# Mutating a minibinder against a DUF6314 domain-containing protein

The target is a DUF6314 domain-containing protein from Paracoccaceae.

Target sequence: MTRAITDFEGSWQISRSIDDRFGGQKAAFEGTATLIPCQDGSWKWEESGYLTLGEDAPIKATRIYYWRPAPPQIEVFFEDGRPFHSFDPSGADTAAHWCDPDDYRAQYEFKDWPQWQAIWRVKGPLKDYEMISRYTRA

Starting binder: QPDDADVRVDYMDPERGIVRIRLPDSMYFEVDTSGARNPEEVRAKVERGVPIAVIAARLLPRVR

The predicted pose of the binder on its target:
Amino acid sequence: MTRAITDFEGSWQISRSIDDRFGGQKAAFEGTATLIPCQDGSWKWEESGYLTLGEDAPIKATRIYYWRPAPPQIEVFFEDGRPFHSFDPSGADTAAHWCDPDDYRAQYEFKDWPQWQAIWRVKGPLKDYEMISRYTRA
Amino acid sequence: QPDDADVRVDYMDPERGIVRIRLPDSMYFEVDTSGARNPEEVRAKVERGVPIAVIAARLLPRVR
């Protein structure tokens, strides 16, 4: 079964957990994302919600990426156009975005579509965390 | 690695009592400044929010 970038269009609820092994704390994010096409062929992915570090009061946080179709993959860019990673929307793949000194590894899982998740594992000299983002239709 | 020297004010909305701050890689956080009676109290509220935002930014993907 083939999925394309258009299957992600619209609004998503996000439930995200972060296990920060370097700092010895956990974080959570609850919020929404939207994926909306732009006139230039890119698609704007905007996350907005509340981040809680440990037992602290939540802080509102926003993050923006741009997606572009590149069949059989989707390419993801930071807001300023620098490349981030690519993933295959039709299967479970590991995508890696290596930055010296940090190592970023992602696993996307779509078996329960339209529920899906992305697991990021990040290791570097000053980072060691796992981030699990779970998405459901809003 | 972000620190408070990389923090910039993106905009201020005094009617809503919000200051939005920007960190590298287009990360944004809102600091609640409602109840501030003068610019010094606004500054103090923002200064308390910056360390939280810096820690949070370390837990997000970024480019070098």

All structures and binding outcomes here are computer predictions, and none has been measured.

## Trial 1: T33I

The T33I variant is predicted to keep the affinity of the starting binder, which remains the working design. Thr33 sits in a binder loop with no consistent contact to the target, and the more hydrophobic isoleucine finds none either. Elsewhere, a hydrogen bond from binder Tyr28 to target Glu79 disappears at no apparent cost.

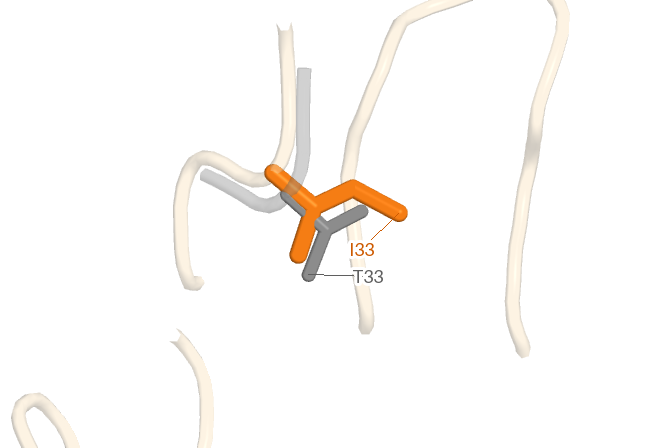
Close-up of T33I, with the old side chain gray and the new one orange; target residues, blue when shown, are too distant to appear. In every panel, a dashed line is a polar contact in that particular model; the text follows the consensus of the predictions, so the two can differ.

## Trial 2: E30V/V63F

If I had to sum up the prediction for E30V/V63F in a word, it'd be worse. Glu30, on the binder's third strand, pairs its backbone with target Lys60, lies against it and forms a salt bridge with it. Binder Val63, in the C-terminal loop, rests on target Phe78. The mutant cannot be placed reliably on the target, so there are no new contacts to inspect. Losing the charge or crowding the loop could each be responsible.

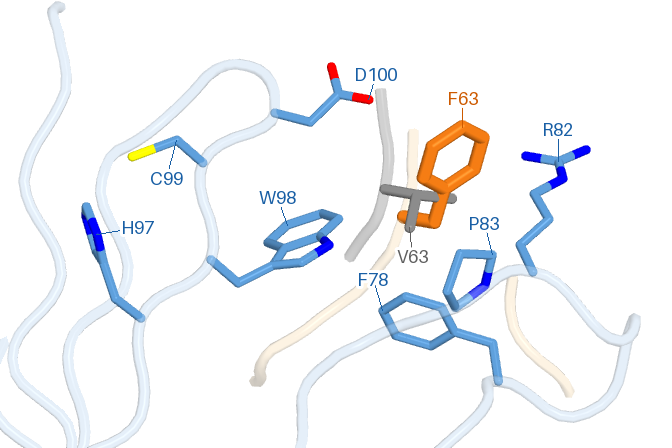
V63F, with target residues including Phe78, Arg82, Pro83 and Trp98.

## Trial 3: M27Y

With M27Y in place, the target is predicted to be engaged about as well as by the working design. Met27, on the binder's third strand, lies against target Arg63. Tyrosine keeps that contact and spreads onto target Ala61 and Thr62. The ring evidently fits, but covering more surface brings no clear benefit, so methionine stays.

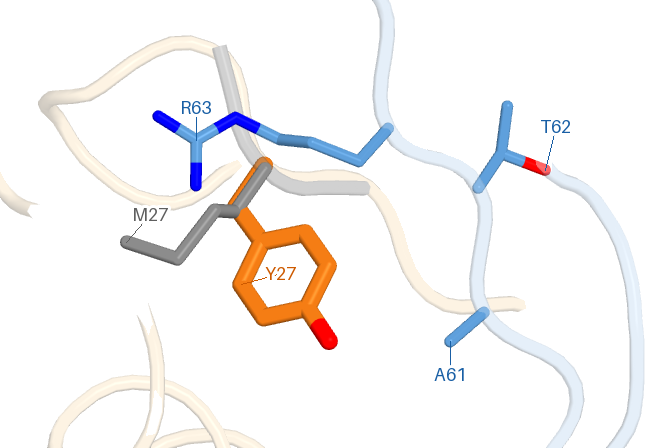
M27Y beside target Ala61, Thr62 and Arg63.

## Trial 4: F29W/R64Q

The F29W/R64Q variant is expected to lose affinity. Binder Phe29 sits on a hydrophobic patch formed by target Ile59 and Ala61, while the terminal Arg64 only grazes target Arg82, Cys99 and Asp100. No dependable binding arrangement emerges for the mutant. I suspect tryptophan is too bulky for the patch, although the simultaneous loss of the terminal side-chain charge leaves that unproven.

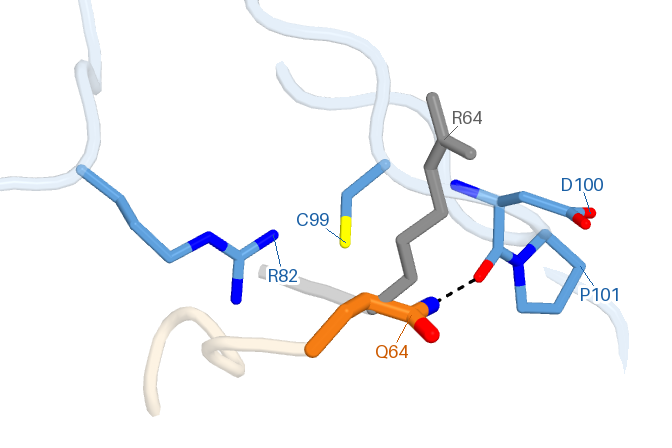
R64Q near target Arg82, Cys99, Asp100 and Pro101.

## Trial 5: M27L

In a word, the prediction for M27L is neutral. Leucine lies against target Arg63 just as the binder's methionine does. Arginine has a stretch of hydrocarbon below its charged tip, and either side chain plausibly makes an adequate partner for it. The mutation is not carried forward.

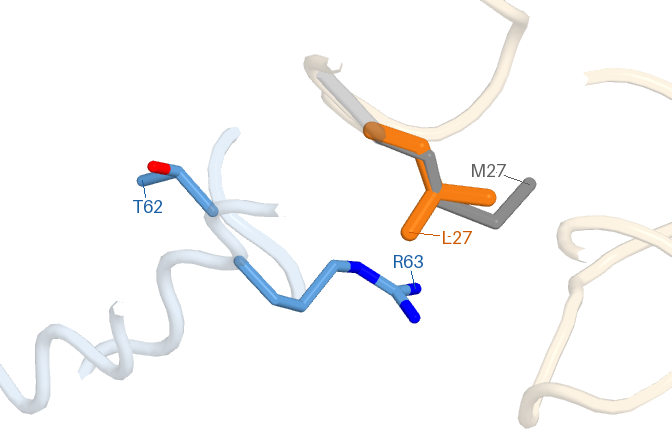
M27L beside target Thr62 and Arg63.

## Trial 6: R20T/V63Y

With R20T/V63Y in place, modelled binding is about level with the working design. Binder position 20, on the second strand, has no lasting contact with the target as either residue. Tyr63 keeps the valine's contact with target Phe78, adds packing against target Arg82 and Trp98, and hydrogen-bonds to Arg82. These additions bring no net gain, so neither mutation is kept. An aromatic ring can fit here, though, which makes E30V the likelier culprit in trial 2.

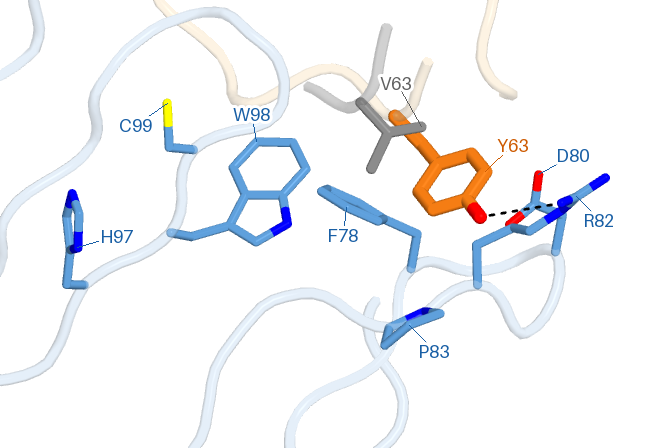
V63Y among target residues including Phe78, Arg82 and Trp98.

## Trial 7: E30L

The E30L variant is predicted to lose affinity for the target. Leucine cannot reproduce the salt bridge from binder Glu30 to target Lys60, and the binder no longer settles into a trustworthy position. Because this mutation comes alone, the loss belongs to position 30. Leucine could in principle make the same backbone hydrogen bond, so I infer that the side chain matters, with an acid suiting the neighboring lysine better than a hydrocarbon does.

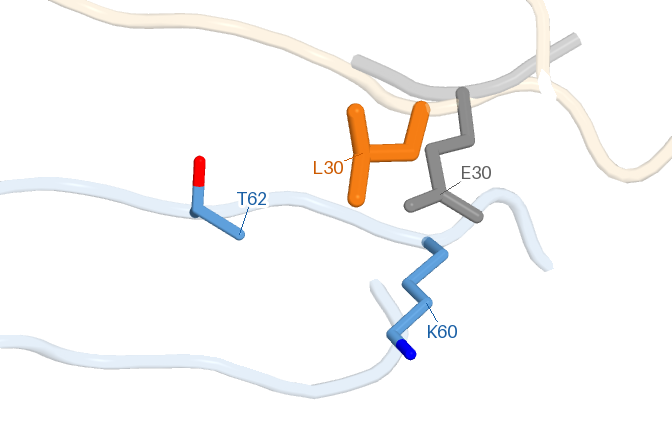
E30L next to target Lys60 and Thr62.

## Trial 8: Y28V/E30Q

My one-word summary of the computed result for Y28V/E30Q is worse. In the working design, Tyr28 pairs its backbone with target Thr62 and hydrogen-bonds to target Glu79. Valine removes the ring and hydroxyl, while glutamine keeps roughly the shape of Glu30 but drops the charge facing target Lys60. The resulting complex is too uncertain to read. That fits a preference for an acid at position 30, but either mutation could contribute.

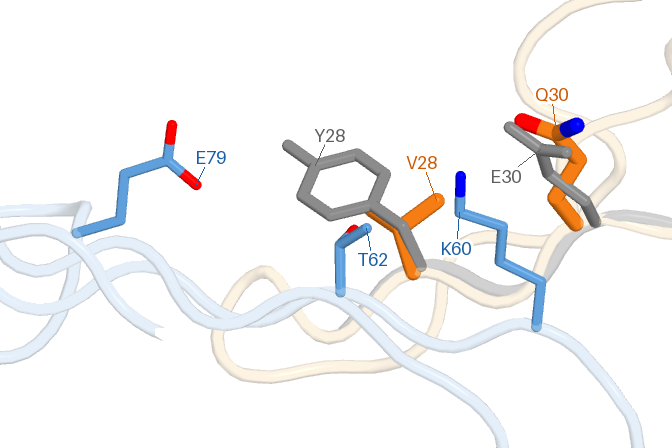
Y28V/E30Q with target Lys60, Thr62 and Glu79.

## Trial 9: D25E/Y28Q

With D25E/Y28Q in place, the binder is expected to hold the target about as well as before. In the loop leading into the third strand, Glu25 keeps the backbone hydrogen bond to target Arg63 but loses Asp25's salt bridge with target Arg82. Gln28 keeps the backbone pairing with target Thr62 and loses the bond to target Glu79.

Elsewhere, binder Ser26 gains a hydrogen bond to the backbone of target Ile64, and binder Pro61 leaves target Met131. The lost side-chain interactions seem dispensable while the backbone bonds hold, though the new bond may compensate. The working design is unchanged.

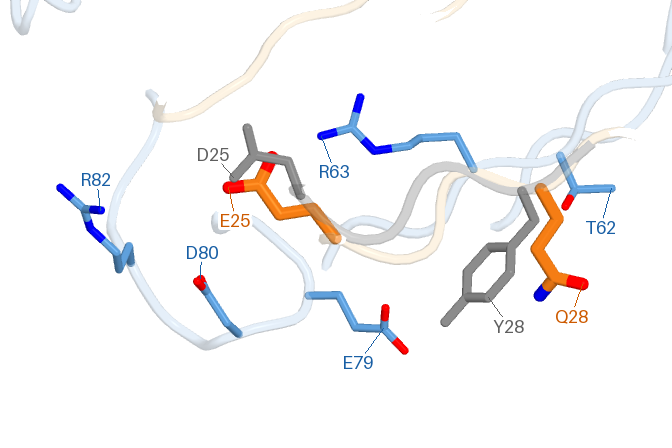
D25E/Y28Q with target Thr62, Arg63, Glu79, Asp80 and Arg82.

## Trial 10: Y28L/R64K

The Y28L/R64K variant is computed to bind more weakly. It has no reliable docked structure, so I cannot tell whether the pairing of binder position 28 with target Thr62 survives. R64K conserves the charge of a residue at the very fringe of the interface, which puts more suspicion on Y28L. Glutamine is tolerated there, while valine and leucine both appear in losing pairs. A polar group may therefore suit this spot near target Glu79, but no trial isolates it.

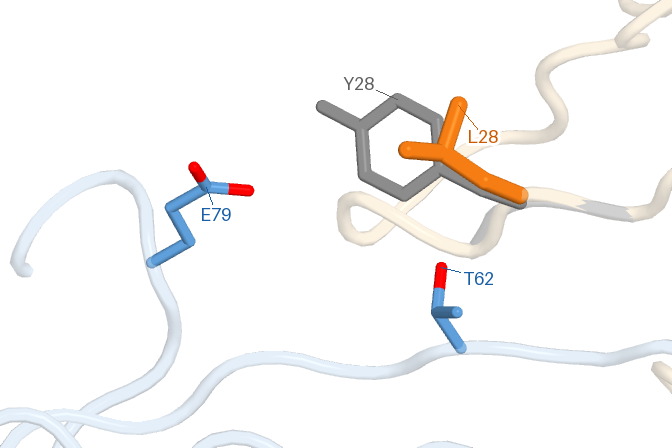
Y28L beside target Thr62 and Glu79.

## Trial 11: E30D/L60F

With E30D/L60F in place, the target is predicted to be engaged better, and this becomes the working design. Binder Asp30 retains the backbone pairing and packing with target Lys60. It loses the salt bridge but stays negative, so charge near the lysine may matter more than a direct bridge.

At the end of the binder's helix, Leu60 only brushes target Arg63, Tyr104 and Tyr129, whereas Phe60 packs against Arg63. Binder Pro61 loses contact with target Met131. Aromatic rings make good partners for arginine, so L60F is a plausible source of the gain, but this trial cannot separate the two mutations.

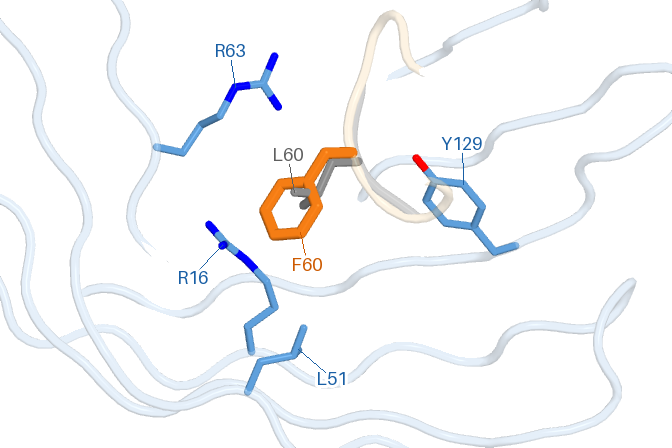
L60F with target Arg16, Leu51, Arg63 and Tyr129.

## Trial 12: P51R

The P51R variant is predicted to gain affinity, and the mutation is carried forward. Neither proline nor arginine at this position in the binder's helix makes a persistent target contact, so the contacts do not explain the result. Replacing proline restores a backbone NH and might help the helix present the nearby binder residues Ile52 and Ile55, but that is a guess.

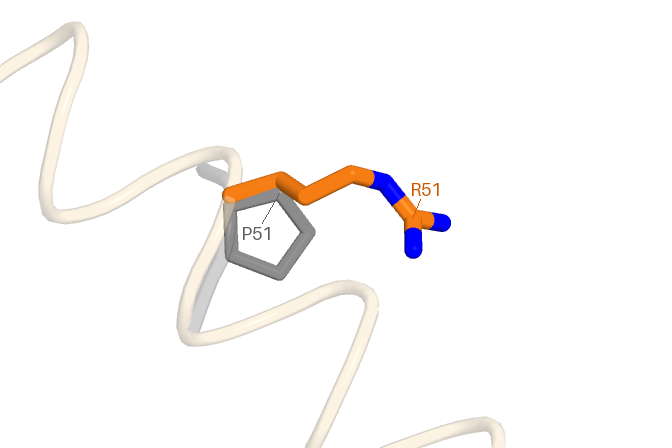
P51R, with no target residue close enough to draw.

## Trial 13: F29Y/R58L

If one word has to cover the prediction for F29Y/R58L, it's neutral. Binder Tyr29 covers target Ile59 and Ala61 as phenylalanine does, suggesting room for a hydroxyl. On the helix, Arg58 skims target Leu126, Lys127 and Tyr129, and leucine skims just the latter two. Binder Ser26 trades its existing contacts with target Glu79 for hydrogen bonds to the backbones of Ile64 and Glu79, and binder Phe60 reaches target Arg16. Neither mutation is retained.

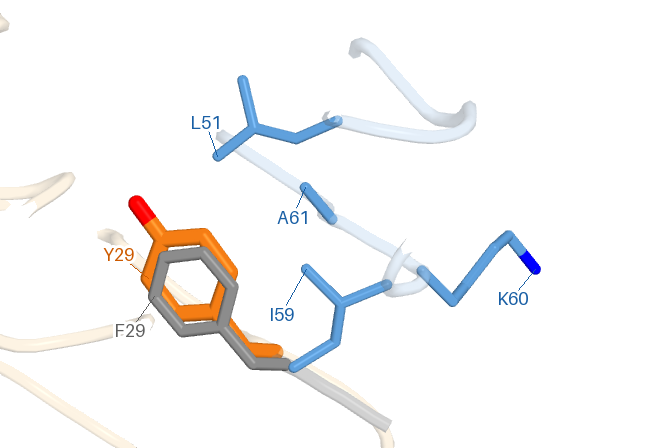
F29Y with target Leu51, Ile59, Lys60 and Ala61.

## Trial 14: D30M/R58M

With D30M/R58M in place, modelled binding is weaker than for the working design. Binder Met30 still pairs with and lies against target Lys60, and Met58 now rests on target Leu126. Target Tyr129 gains a hydrogen bond from the backbone of binder Phe60 but loses its packing with binder Leu59. Removing the negative charge beside Lys60 is the explanation most consistent with earlier trials, though R58M may share the blame.

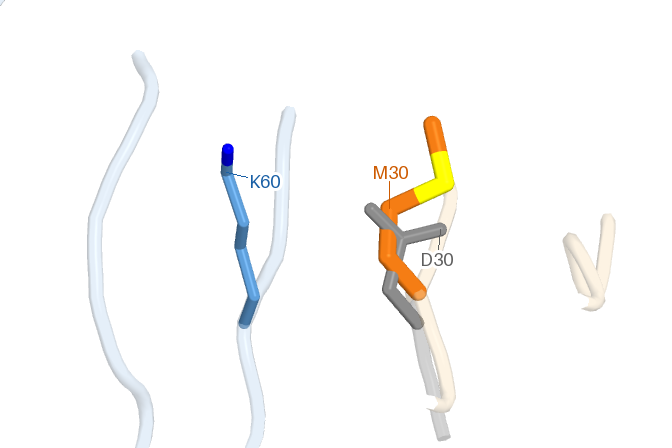
D30M next to target Lys60.

## Trial 15: G49A/V63L

The G49A/V63L variant is expected to match the working design in affinity, and is set aside. Binder position 49, in the helix, only just reaches target Ile59 with or without the methyl group. Leu63 keeps the valine's contact with target Phe78 and exchanges target Arg82 for Trp98. Binder Ser26 and Phe60 gain hydrogen bonds, while Ser26 and Pro61 lose some packing. As in trial 6, a larger residue fits at position 63 without an evident advantage.

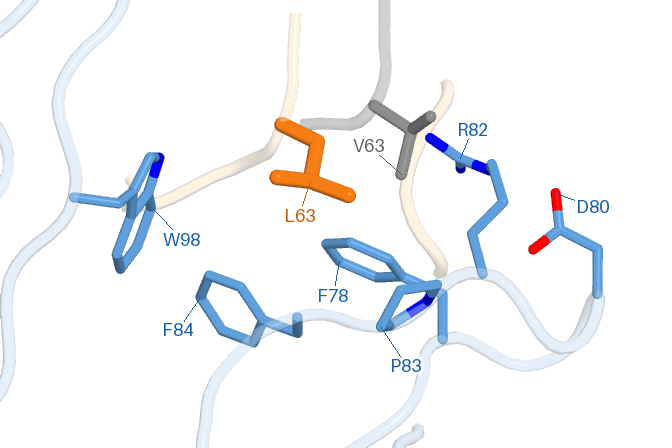
V63L among target residues including Phe78, Arg82, Phe84 and Trp98.

## Trial 16: Q1N

Neutral is the word for the computed effect of Q1N. The binder's N-terminal glutamine makes glancing contact with target Leu126, and the shorter asparagine has no regular partner at all. So marginal a contact probably contributes little, and Gln1 stays.

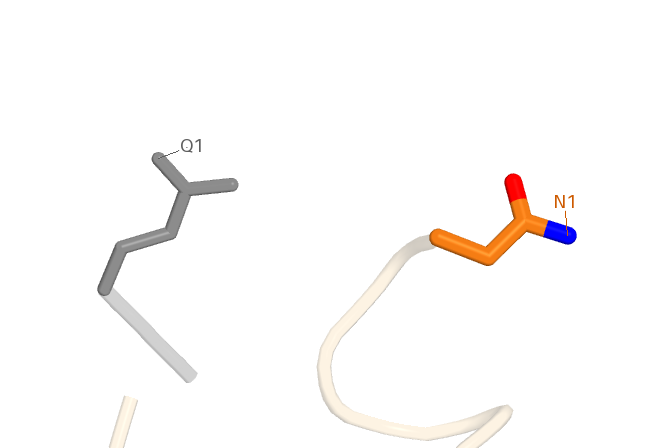
Q1N, with the old binder overlaid on the new pose and no target residue near enough to show.

## Trial 17: D30E/R48T

With D30E/R48T in place, predicted binding is about the same, so the working design stands. Binder Glu30 makes the same backbone bond and packing with target Lys60 as aspartate. In the helix, Thr48 gives up Arg48's faint contacts with target Asp56 and Ala57. Either acid appears to serve at position 30, which hints that L60F matters more in trial 11, although R48T clouds the comparison.

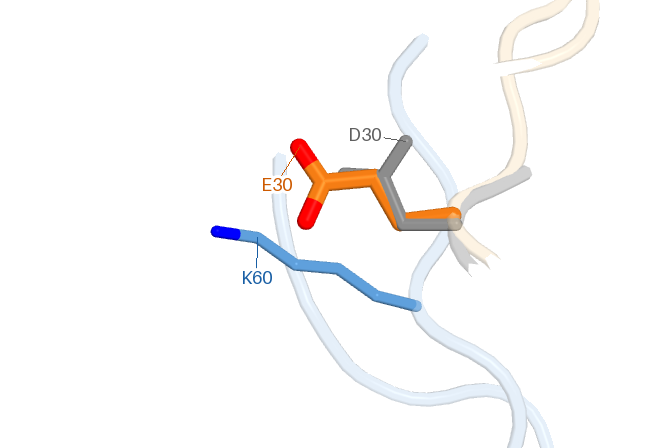
D30E next to target Lys60.

## Trial 18: M27I

The M27I variant is predicted to gain affinity and becomes the working design. Binder Ile27 lies against target Arg63 as methionine does, and a new salt bridge appears elsewhere, between binder Arg64 and target Asp102. Isoleucine branches at its beta carbon and favors strand conformations, so it may steady the strand that pairs with the target. That could distinguish it from leucine and tyrosine, though tyrosine also suits strands and both results come from an earlier working design.

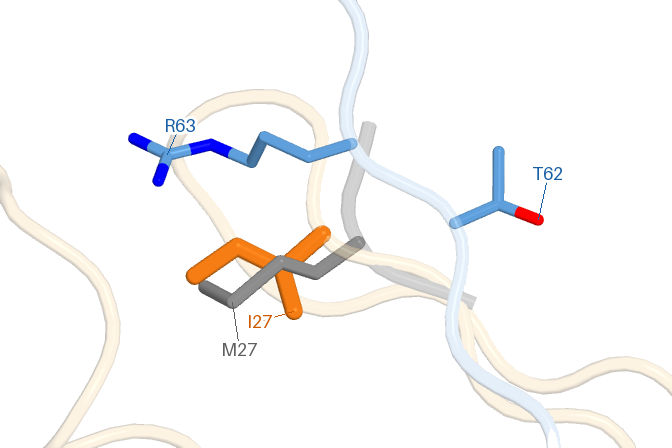
M27I beside target Thr62 and Arg63.

## Trial 19: K45P/P61T

Summed up in a word, the prediction for K45P/P61T is better, and both mutations are kept. Binder position 45, in the helix, has no stable target contact before or after. In the loop beyond the helix, Pro61 makes a backbone hydrogen bond to target Arg63 and packs against target Phe84 and Tyr104. Thr61 replaces these with a backbone hydrogen bond to target Lys127.

The changes spread across the interface. Binder Ile52 moves from target Ile59 to Leu53, binder Phe29 picks up target Leu51, and binder Ser26 bonds to the backbone of target Ile64. Binder Ser26 and Tyr28 lose their packing against target Glu79 and Thr62, respectively. Adding one proline and removing another may let the helix and tail settle differently, but neither mutation can be credited alone.

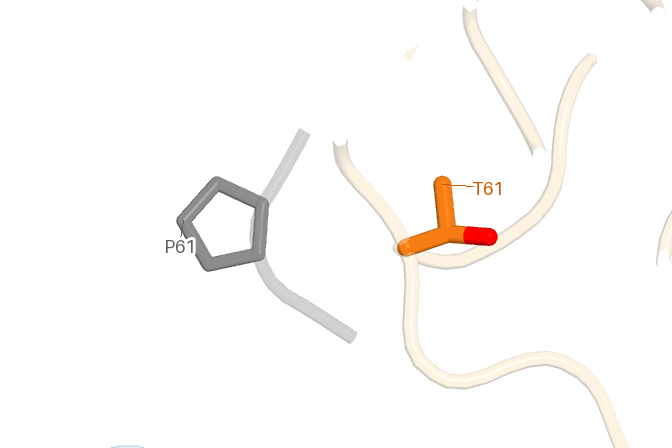
P61T, with the old binder overlaid on the new pose and no target residue within drawing range.

## The best design and what the target wants

The best design carries M27I/E30D/K45P/P51R/L60F/P61T. Its predicted binding is far better than that of the start, and its interface is modelled with confidence.

Final sequence: QPDDADVRVDYMDPERGIVRIRLPDSIYFDVDTSGARNPEEVRAPVERGVRIAVIAARLFTRVR

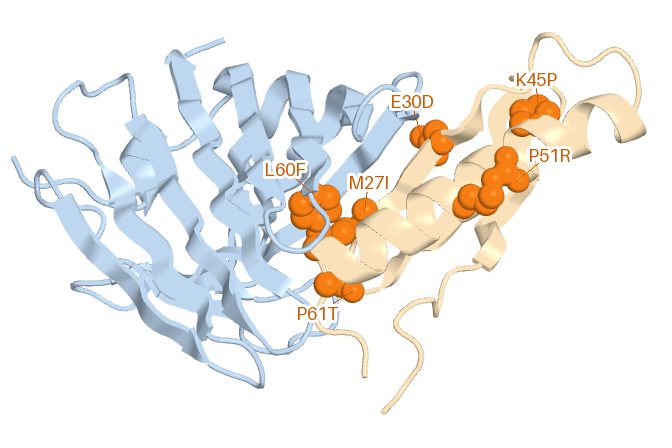
The whole final complex, with the target pale blue, the binder pale orange and the side chains that differ from the start as orange spheres.

The predictions favor a binder that pairs along the target's strand, with backbone hydrogen bonds from binder Ser26, Tyr28 and Asp30 to target Ile64, Thr62 and Lys60. On the binder's side they favor isoleucine at 27 against target Arg63, probably tyrosine or another side chain with a polar group at 28, phenylalanine or tyrosine at 29 over target Ile59 and Ala61, and an acid at 30. Binder Asp25 adds a salt bridge to target Arg82 that appears less essential.

The helix supplies hydrophobic packing, with binder Ile52 and Ile55 on target Leu53, Leu59 on target Asp20 and Tyr129, and Phe60 on target Ile18 and Tyr129. The backbones of binder residues 59, 60 and 61 bond to target Tyr129, Arg63 and Lys127, and binder Arg62 lies against target Phe78 and Tyr104.

The predictions argue most clearly against removing the acid at binder position 30. More tentatively, since the evidence comes from paired mutations, they disfavor valine or leucine at 28 and tryptophan at 29. Adding contacts with a larger ring at 27 or 63 brings no computed gain, whereas changes likely to affect the binder's backbone can help even without touching the target.